The target is a YCII-related domain-containing protein.

Target sequence: MYFLLFYDYIENVVDKRTPYREAHLALVNEYLEQGEIQLAGAFADPVDGAVLVFKTENKEHIEEFVRQDPYVQNGLVTKWRIREWRVVTGK

Starting nanobody, numbered sequentially along the chain: QVQLQESGGGLVQAGGSLRLSCAASGRTSSIYPMAWFRQTPGKEREFVAAISLSGGSTLYADSVKGRLTISRGNAKNTVSLQMNVLKPDDTAVYYCAAEAYLDGRWLFYWGQGTQVTVSS

Here is the predicted structure of the unmutated complex.
Amino acid sequence: MYFLLFYDYIENVVDKRTPYREAHLALVNEYLEQGEIQLAGAFADPVDGAVLVFKTENKEHIEEFVRQDPYVQNGLVTKWRIREWRVVTGK
Amino acid sequence: QVQLQESGGGLVQAGGSLRLSCAASGRTSSIYPMAWFRQTPGKEREFVAAISLSGGSTLYADSVKGRLTISRGNAKNTVSLQMNVLKPDDTAVYYCAAEAYLDGRWLFYWGQGTQVTVSS
């Protein structure tokens, strides 16, 4: 199954995330290597949110990702939500 | 594809000053924030300071606030750390770091480190 994880960021997150950036990217890459994250990116102009594309049979794996994310733990993410995504094209 | 090279480390007496520099090479037009971290043996790397691409936004660890100043060169591919009123506790390997957006990906790069030793 496919899911979208949405993040809403604080203002000026690019300037505030530096202490946590390596750990966040390492976590994303871990899930990418396991095949659970397929694609991840931040919105542009402004960088005020992100979408992470998950392929998993267990929504709890996404919730565990959120709990481990230093961006969430350190208050850079003001809101997050998970939506099932019915893919029509692109695989 | 980004390489970082630190310089300016060395031995200095307590209360002294040192200026570290870091130069980025390779695909430097894609570099965003640059930062300094430091590490003593047996401890995790700790954040020291960061500066935005424009140079208008800085961030400092509480332990160095008021003593260390980060600045960014005009070409945006260099960063400096002015270190004043140095203490023996500032003894560490100092690492330059940079975030880059390359080929559709966000990547985090480290330099090789430069030793700073503060003697009493």

Every structure and binding outcome here comes from prediction, and none has been measured.

Suppose you could order the p.Pro33Ser variant, which changes a CDR1 proline that only grazes the target's Val14 and Thr18. Would it bind better or worse than the starting design? Worse: predicted binding drops. The variant has no reliable placement on the target. Proline's small, rigid ring may matter more than its light contact suggests, perhaps by holding the loop in shape.

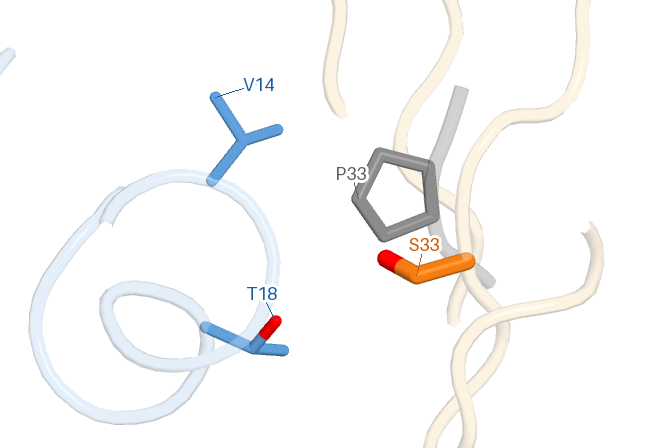
The p.Pro33Ser mutation, with the old side chain in gray, the new one in orange and the target's Val14 and Thr18 in blue. The close-ups each come from a single predicted structure, whose polar contacts are dashed; the discussion ignores those that don't recur across predictions.

The binder's Leu59, in CDR2, rests against the target's Pro19. Would p.Leu59Glu bind better or worse than the best design so far, still the starting sequence? It is predicted to bind worse, and no dependable complex emerges. A charged carboxylate is probably a poor substitute for leucine against a nonpolar proline ring.

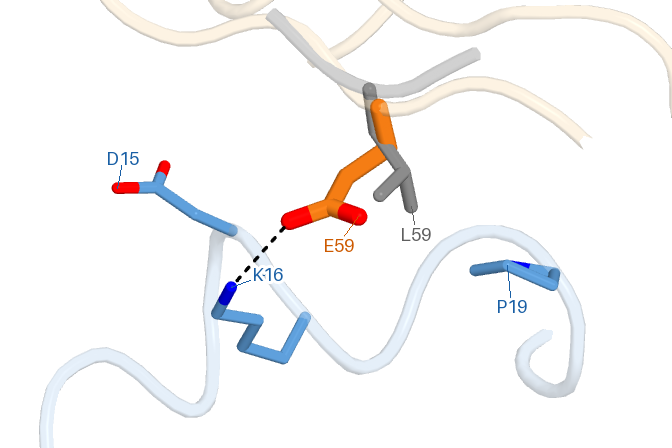
The p.Leu59Glu mutation beside the target's Asp15, Lys16 and Pro19.

Does p.Leu107Gly, at a CDR3 residue with no lasting target contact, give the binder better affinity? Yes, predicted affinity improves, and Gly107 is carried forward. The glycine makes no lasting contact either, so the contacts don't explain the gain. Its backbone freedom might help the neighboring Trp106 and Phe108 settle against the target.

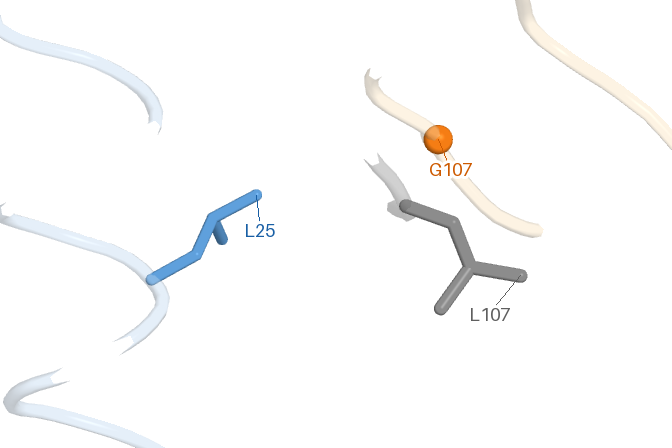
The p.Leu107Gly mutation and the target's Leu25.

Next door, the binder's Phe108 lies against the target's Thr18, Arg21 and Glu22. Does p.Phe108Leu hurt binding? Yes, predicted binding suffers badly, and the variant finds no convincing position on the target. Leucine keeps the hydrophobic character but lacks the broad, flat ring, which seems to be what fits this stretch of helix.

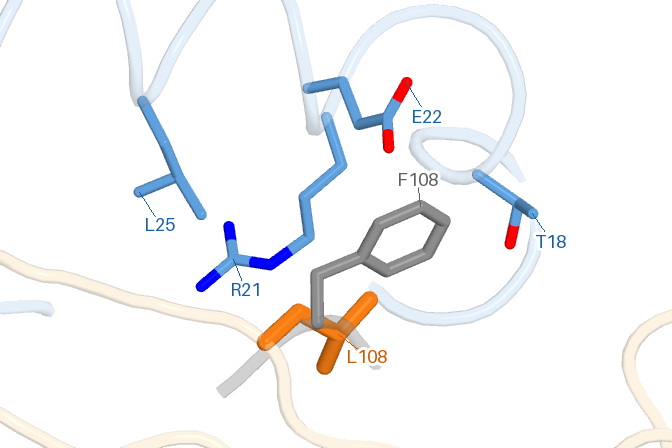
The p.Phe108Leu mutation with the target's Thr18, Arg21, Glu22 and Leu25.

What about p.Phe108Ala, which trims the side chain touching the target's Thr18, Arg21 and Glu22 to a methyl group: better or worse? Much worse; predicted binding falls steeply. The modelled complex is too uncertain to read contacts from, but alanine would presumably leave a gap where the ring sat.

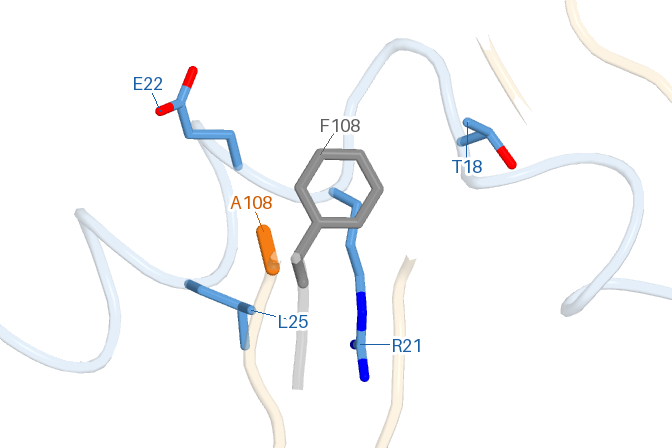
The p.Phe108Ala variant laid onto the earlier design's pose, near the target's Thr18, Arg21, Glu22 and Leu25.

In the best design so far, the binder's Pro33 sits against the target's Val14. Would the p.Pro33Phe variant bind better or worse? Far worse, by prediction, with no trustworthy binding arrangement. Since small, polar serine and large, nonpolar phenylalanine both lose ground, the position may depend on proline's particular shape and backbone constraint.

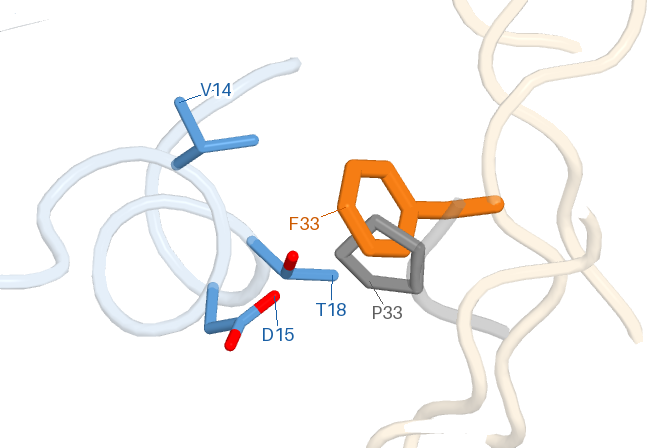
The p.Pro33Phe mutation near the target's Val14, Asp15 and Thr18.

Does p.Phe108Asn, which puts a polar amide in place of the ring covering the target's Thr18, Arg21 and Glu22, improve affinity? No, computed affinity is much poorer, and the binder's placement becomes uncertain. Those target residues are polar, but they also have carbon surfaces that a ring can lie against. A short amide probably covers too little of them.

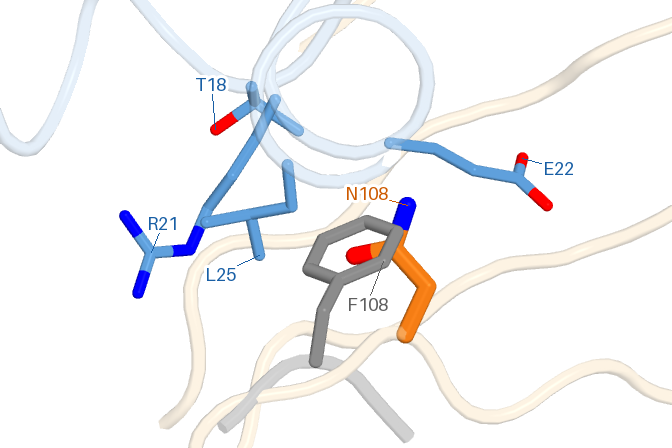
The p.Phe108Asn mutation beside the target's Thr18, Arg21, Glu22 and Leu25.

The same binder ring could give way to an acid, close to the target's Thr18, Arg21 and Glu22. Does p.Phe108Glu hurt binding? Yes, it is expected to hurt a great deal, and no credible complex forms. Glutamate could in principle pair with the target's Arg21, but it gives up the ring and brings a like charge near the target's Glu22.

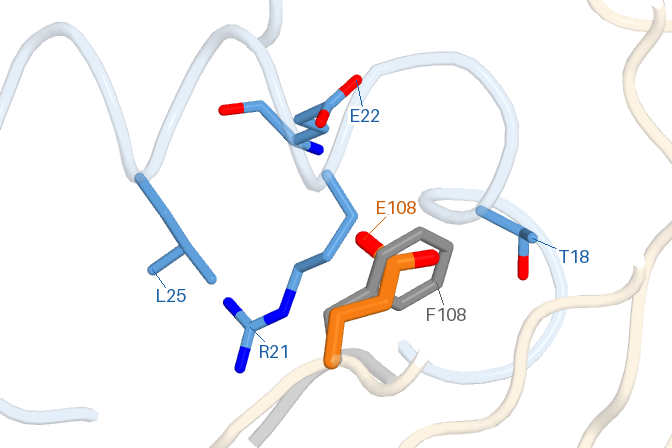
The p.Phe108Glu variant superimposed on the earlier design's pose, with the target's Thr18, Arg21, Glu22 and Leu25.

The binder's Glu99, in CDR3, forms salt bridges with the target's Arg17 and Arg21 and also leans on Arg21. If you ordered p.Glu99Phe, should you expect better or worse binding? Worse, with a large predicted drop. The binder no longer has a well-defined position. Aromatic rings can stack on arginine, but phenylalanine cannot balance the positive charges, which likely matters more here.

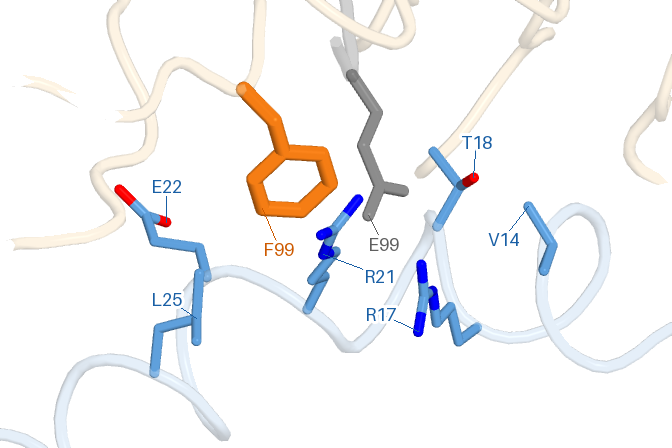
The p.Glu99Phe mutation among target residues including Arg17 and Arg21.

The binder's Leu59 now touches the target's Lys16 as well as Pro19. Would p.Leu59Val bind better or worse than the best design so far? It is modelled as far worse and yields no reliable complex. Valine is nonpolar but shorter, and it branches closer to the backbone. Taken with the glutamate result, this suggests the position needs both leucine's reach and its hydrophobic tip.

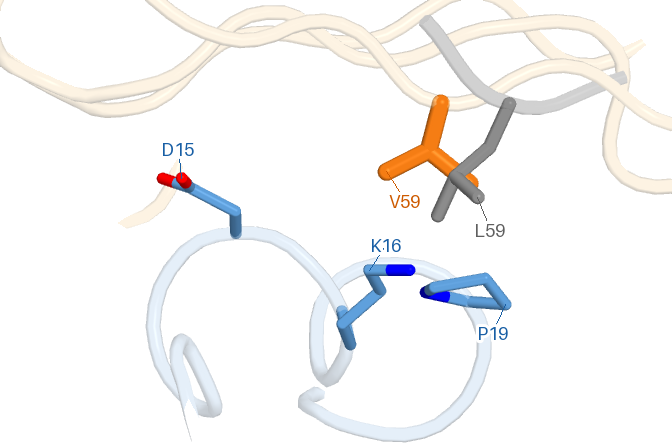
The p.Leu59Val mutation next to the target's Asp15, Lys16 and Pro19.

Does p.Glu99Asp, which shortens the acid paired with the target's Arg17 and Arg21 by one carbon, give better affinity? Yes, predicted affinity is far better, and Asp99 joins Gly107 in the best design so far.

Aspartate keeps the salt bridges to both arginines and still rests against Arg21. Elsewhere, the binder's Trp106 gains contact with the target's Val14 and Arg17. The target's Glu22 loses its hydrogen bond to the binder's Trp110 but gains a salt bridge with the framework's Arg45. The shorter acid plausibly preserves the charge pairing while letting the surrounding surfaces fit more closely.

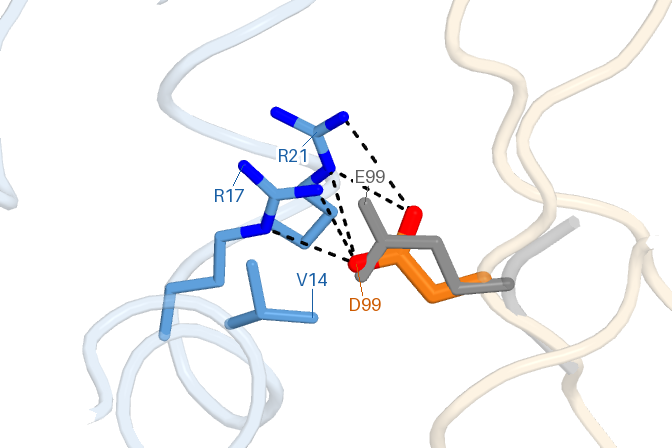
The p.Glu99Asp mutation with the target's Val14, Arg17 and Arg21.

Does p.Pro33Leu, replacing the binder proline that still rests on the target's Val14, hurt binding? Yes, predicted binding suffers severely. Leu33 contacts the target's Asp15 and Thr18 instead. The binder's Tyr32 and Ser57 gain hydrogen bonds to the target's Arg17 and Asp15, respectively, and its Phe47 picks up Thr18. However, the binder's Trp106 loses Val14 and its Phe108 loses Thr18. The new contacts apparently fail to make up for a disturbed fit, again pointing to proline's geometry.

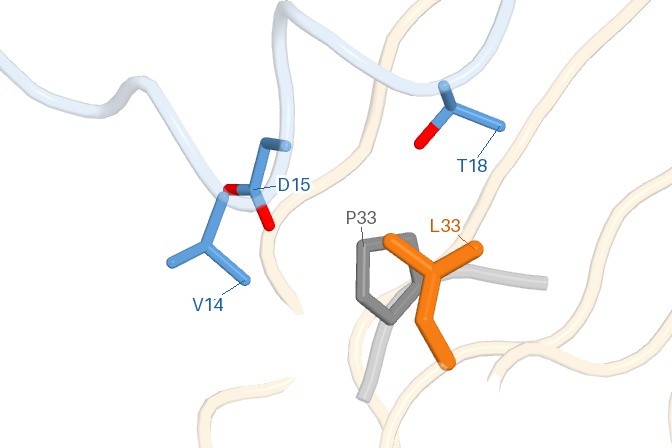
The p.Pro33Leu mutation beside the target's Val14, Asp15 and Thr18.

Now consider p.Phe108Lys, which puts a positive charge where the binder's ring meets the target's Thr18, Arg21 and Glu22. Is it better or worse? Far worse; computed binding drops sharply, leaving no dependable placement. Lysine might pair with the target's Glu22, but it would also sit near Arg21. With nonpolar, neutral polar and charged replacements all faring poorly, loss of the aromatic ring is the simplest shared explanation.

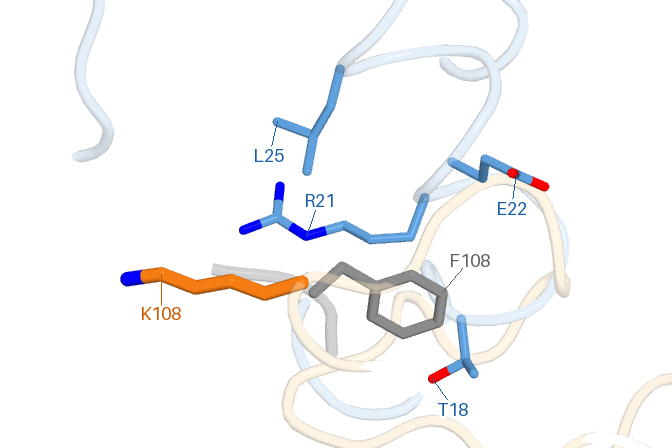
The p.Phe108Lys variant overlaid on the earlier design's pose, beside the target's Thr18, Arg21, Glu22 and Leu25.

The binder's Trp106, in CDR3, nestles against the target's Val14 and Arg17. Would p.Trp106Tyr bind better or worse than the best design so far? Much worse, the prediction says. The binder shifts on the target, with Tyr106 touching the target's Leu25 and the binder's Tyr101 reaching the target's Val47. Meanwhile, the binder's Pro33 comes away from Val14 and its Phe108 from Thr18. Tryptophan's larger ring system seems to anchor the binder in a way tyrosine cannot.

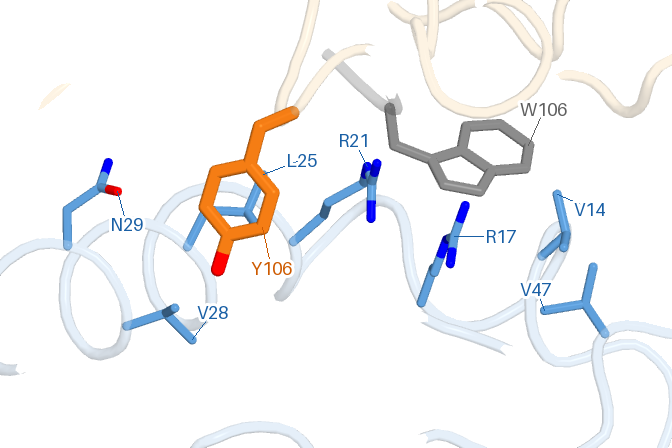
The p.Trp106Tyr mutation among target residues including Val14, Arg17, Leu25 and Val47.

Does p.Ser52Met, at a CDR2 serine that just brushes the target's Asp15, raise affinity? No, predicted affinity is far poorer. Met52 does lie against the target's Val14 and Asp15, and the binder's Ser57 gains a hydrogen bond to Asp15, but the binder's Trp106 loses its contact with Val14. The longer side chain may displace a more useful interaction, so added contact need not mean a better fit.

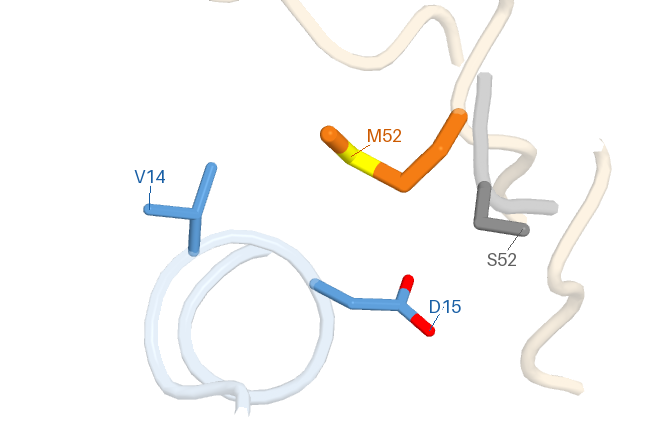
The p.Ser52Met mutation near the target's Val14 and Asp15.

The binder's Tyr101, in CDR3, makes no consistent contact with the target in the best design so far. Does p.Tyr101Leu hurt binding? No, it is predicted to help, and Leu101 is kept. Leucine makes no consistent contact either, so the contacts leave this gain unexplained. An indirect effect on the loop's shape is one possibility.

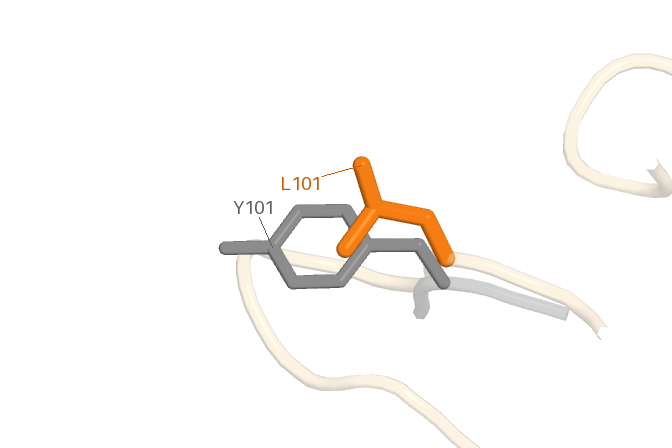
The p.Tyr101Leu mutation, with no target residue close enough to be drawn.

The best design overall therefore carries p.Glu99Asp, p.Tyr101Leu and p.Leu107Gly, all in CDR3. It is predicted to bind far better than the starting nanobody, with a confidently modelled interface.

Final sequence: QVQLQESGGGLVQAGGSLRLSCAASGRTSSIYPMAWFRQTPGKEREFVAAISLSGGSTLYADSVKGRLTISRGNAKNTVSLQMNVLKPDDTAVYYCAADALLDGRWGFYWGQGTQVTVSS

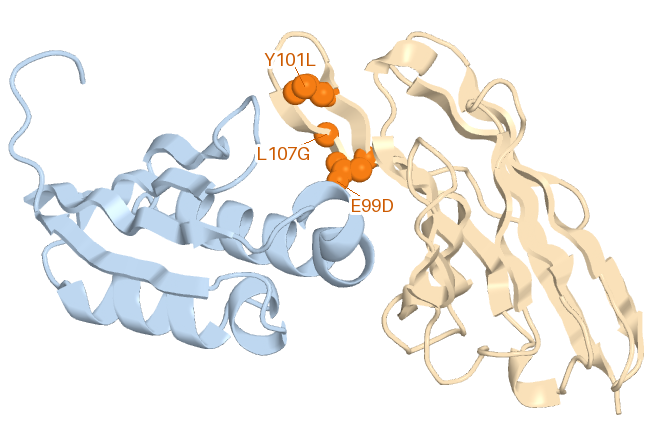
The final complex, with the target in pale blue, the binder in pale orange and the side chains that differ from the start as orange spheres.

The predictions favor a binder that meets the target's helical surface from Val14 to Glu22 with paired charges and closely fitted nonpolar side chains. The target's Arg17 and Arg21 call for an acid at binder position 99, where aspartate does much better than glutamate. Around it, the favored residues are Trp106 against the target's Val14 and Arg17, Phe108 against Thr18 and Arg21, compact Pro33 against Val14, and Leu59 reaching Lys16 and Pro19.

Other binder residues complete the modelled interface, though none was varied. Arg45 pairs with the target's Glu22, Trp110 rests against that same residue, Phe37 and Ala50 meet Thr18, and Phe47 meets Pro19. Outside the contact surface, the predictions prefer Gly107 and Leu101 in CDR3, for reasons that remain unclear.

They argue against removing the charge at binder position 99, giving up the ring at 108, shrinking the one at 106, shortening or charging Leu59, replacing Pro33, or adding bulk at Ser52. Even mild-looking swaps such as leucine to valine or tryptophan to tyrosine are predicted to be costly, so side-chain shape appears to matter here as much as chemical class.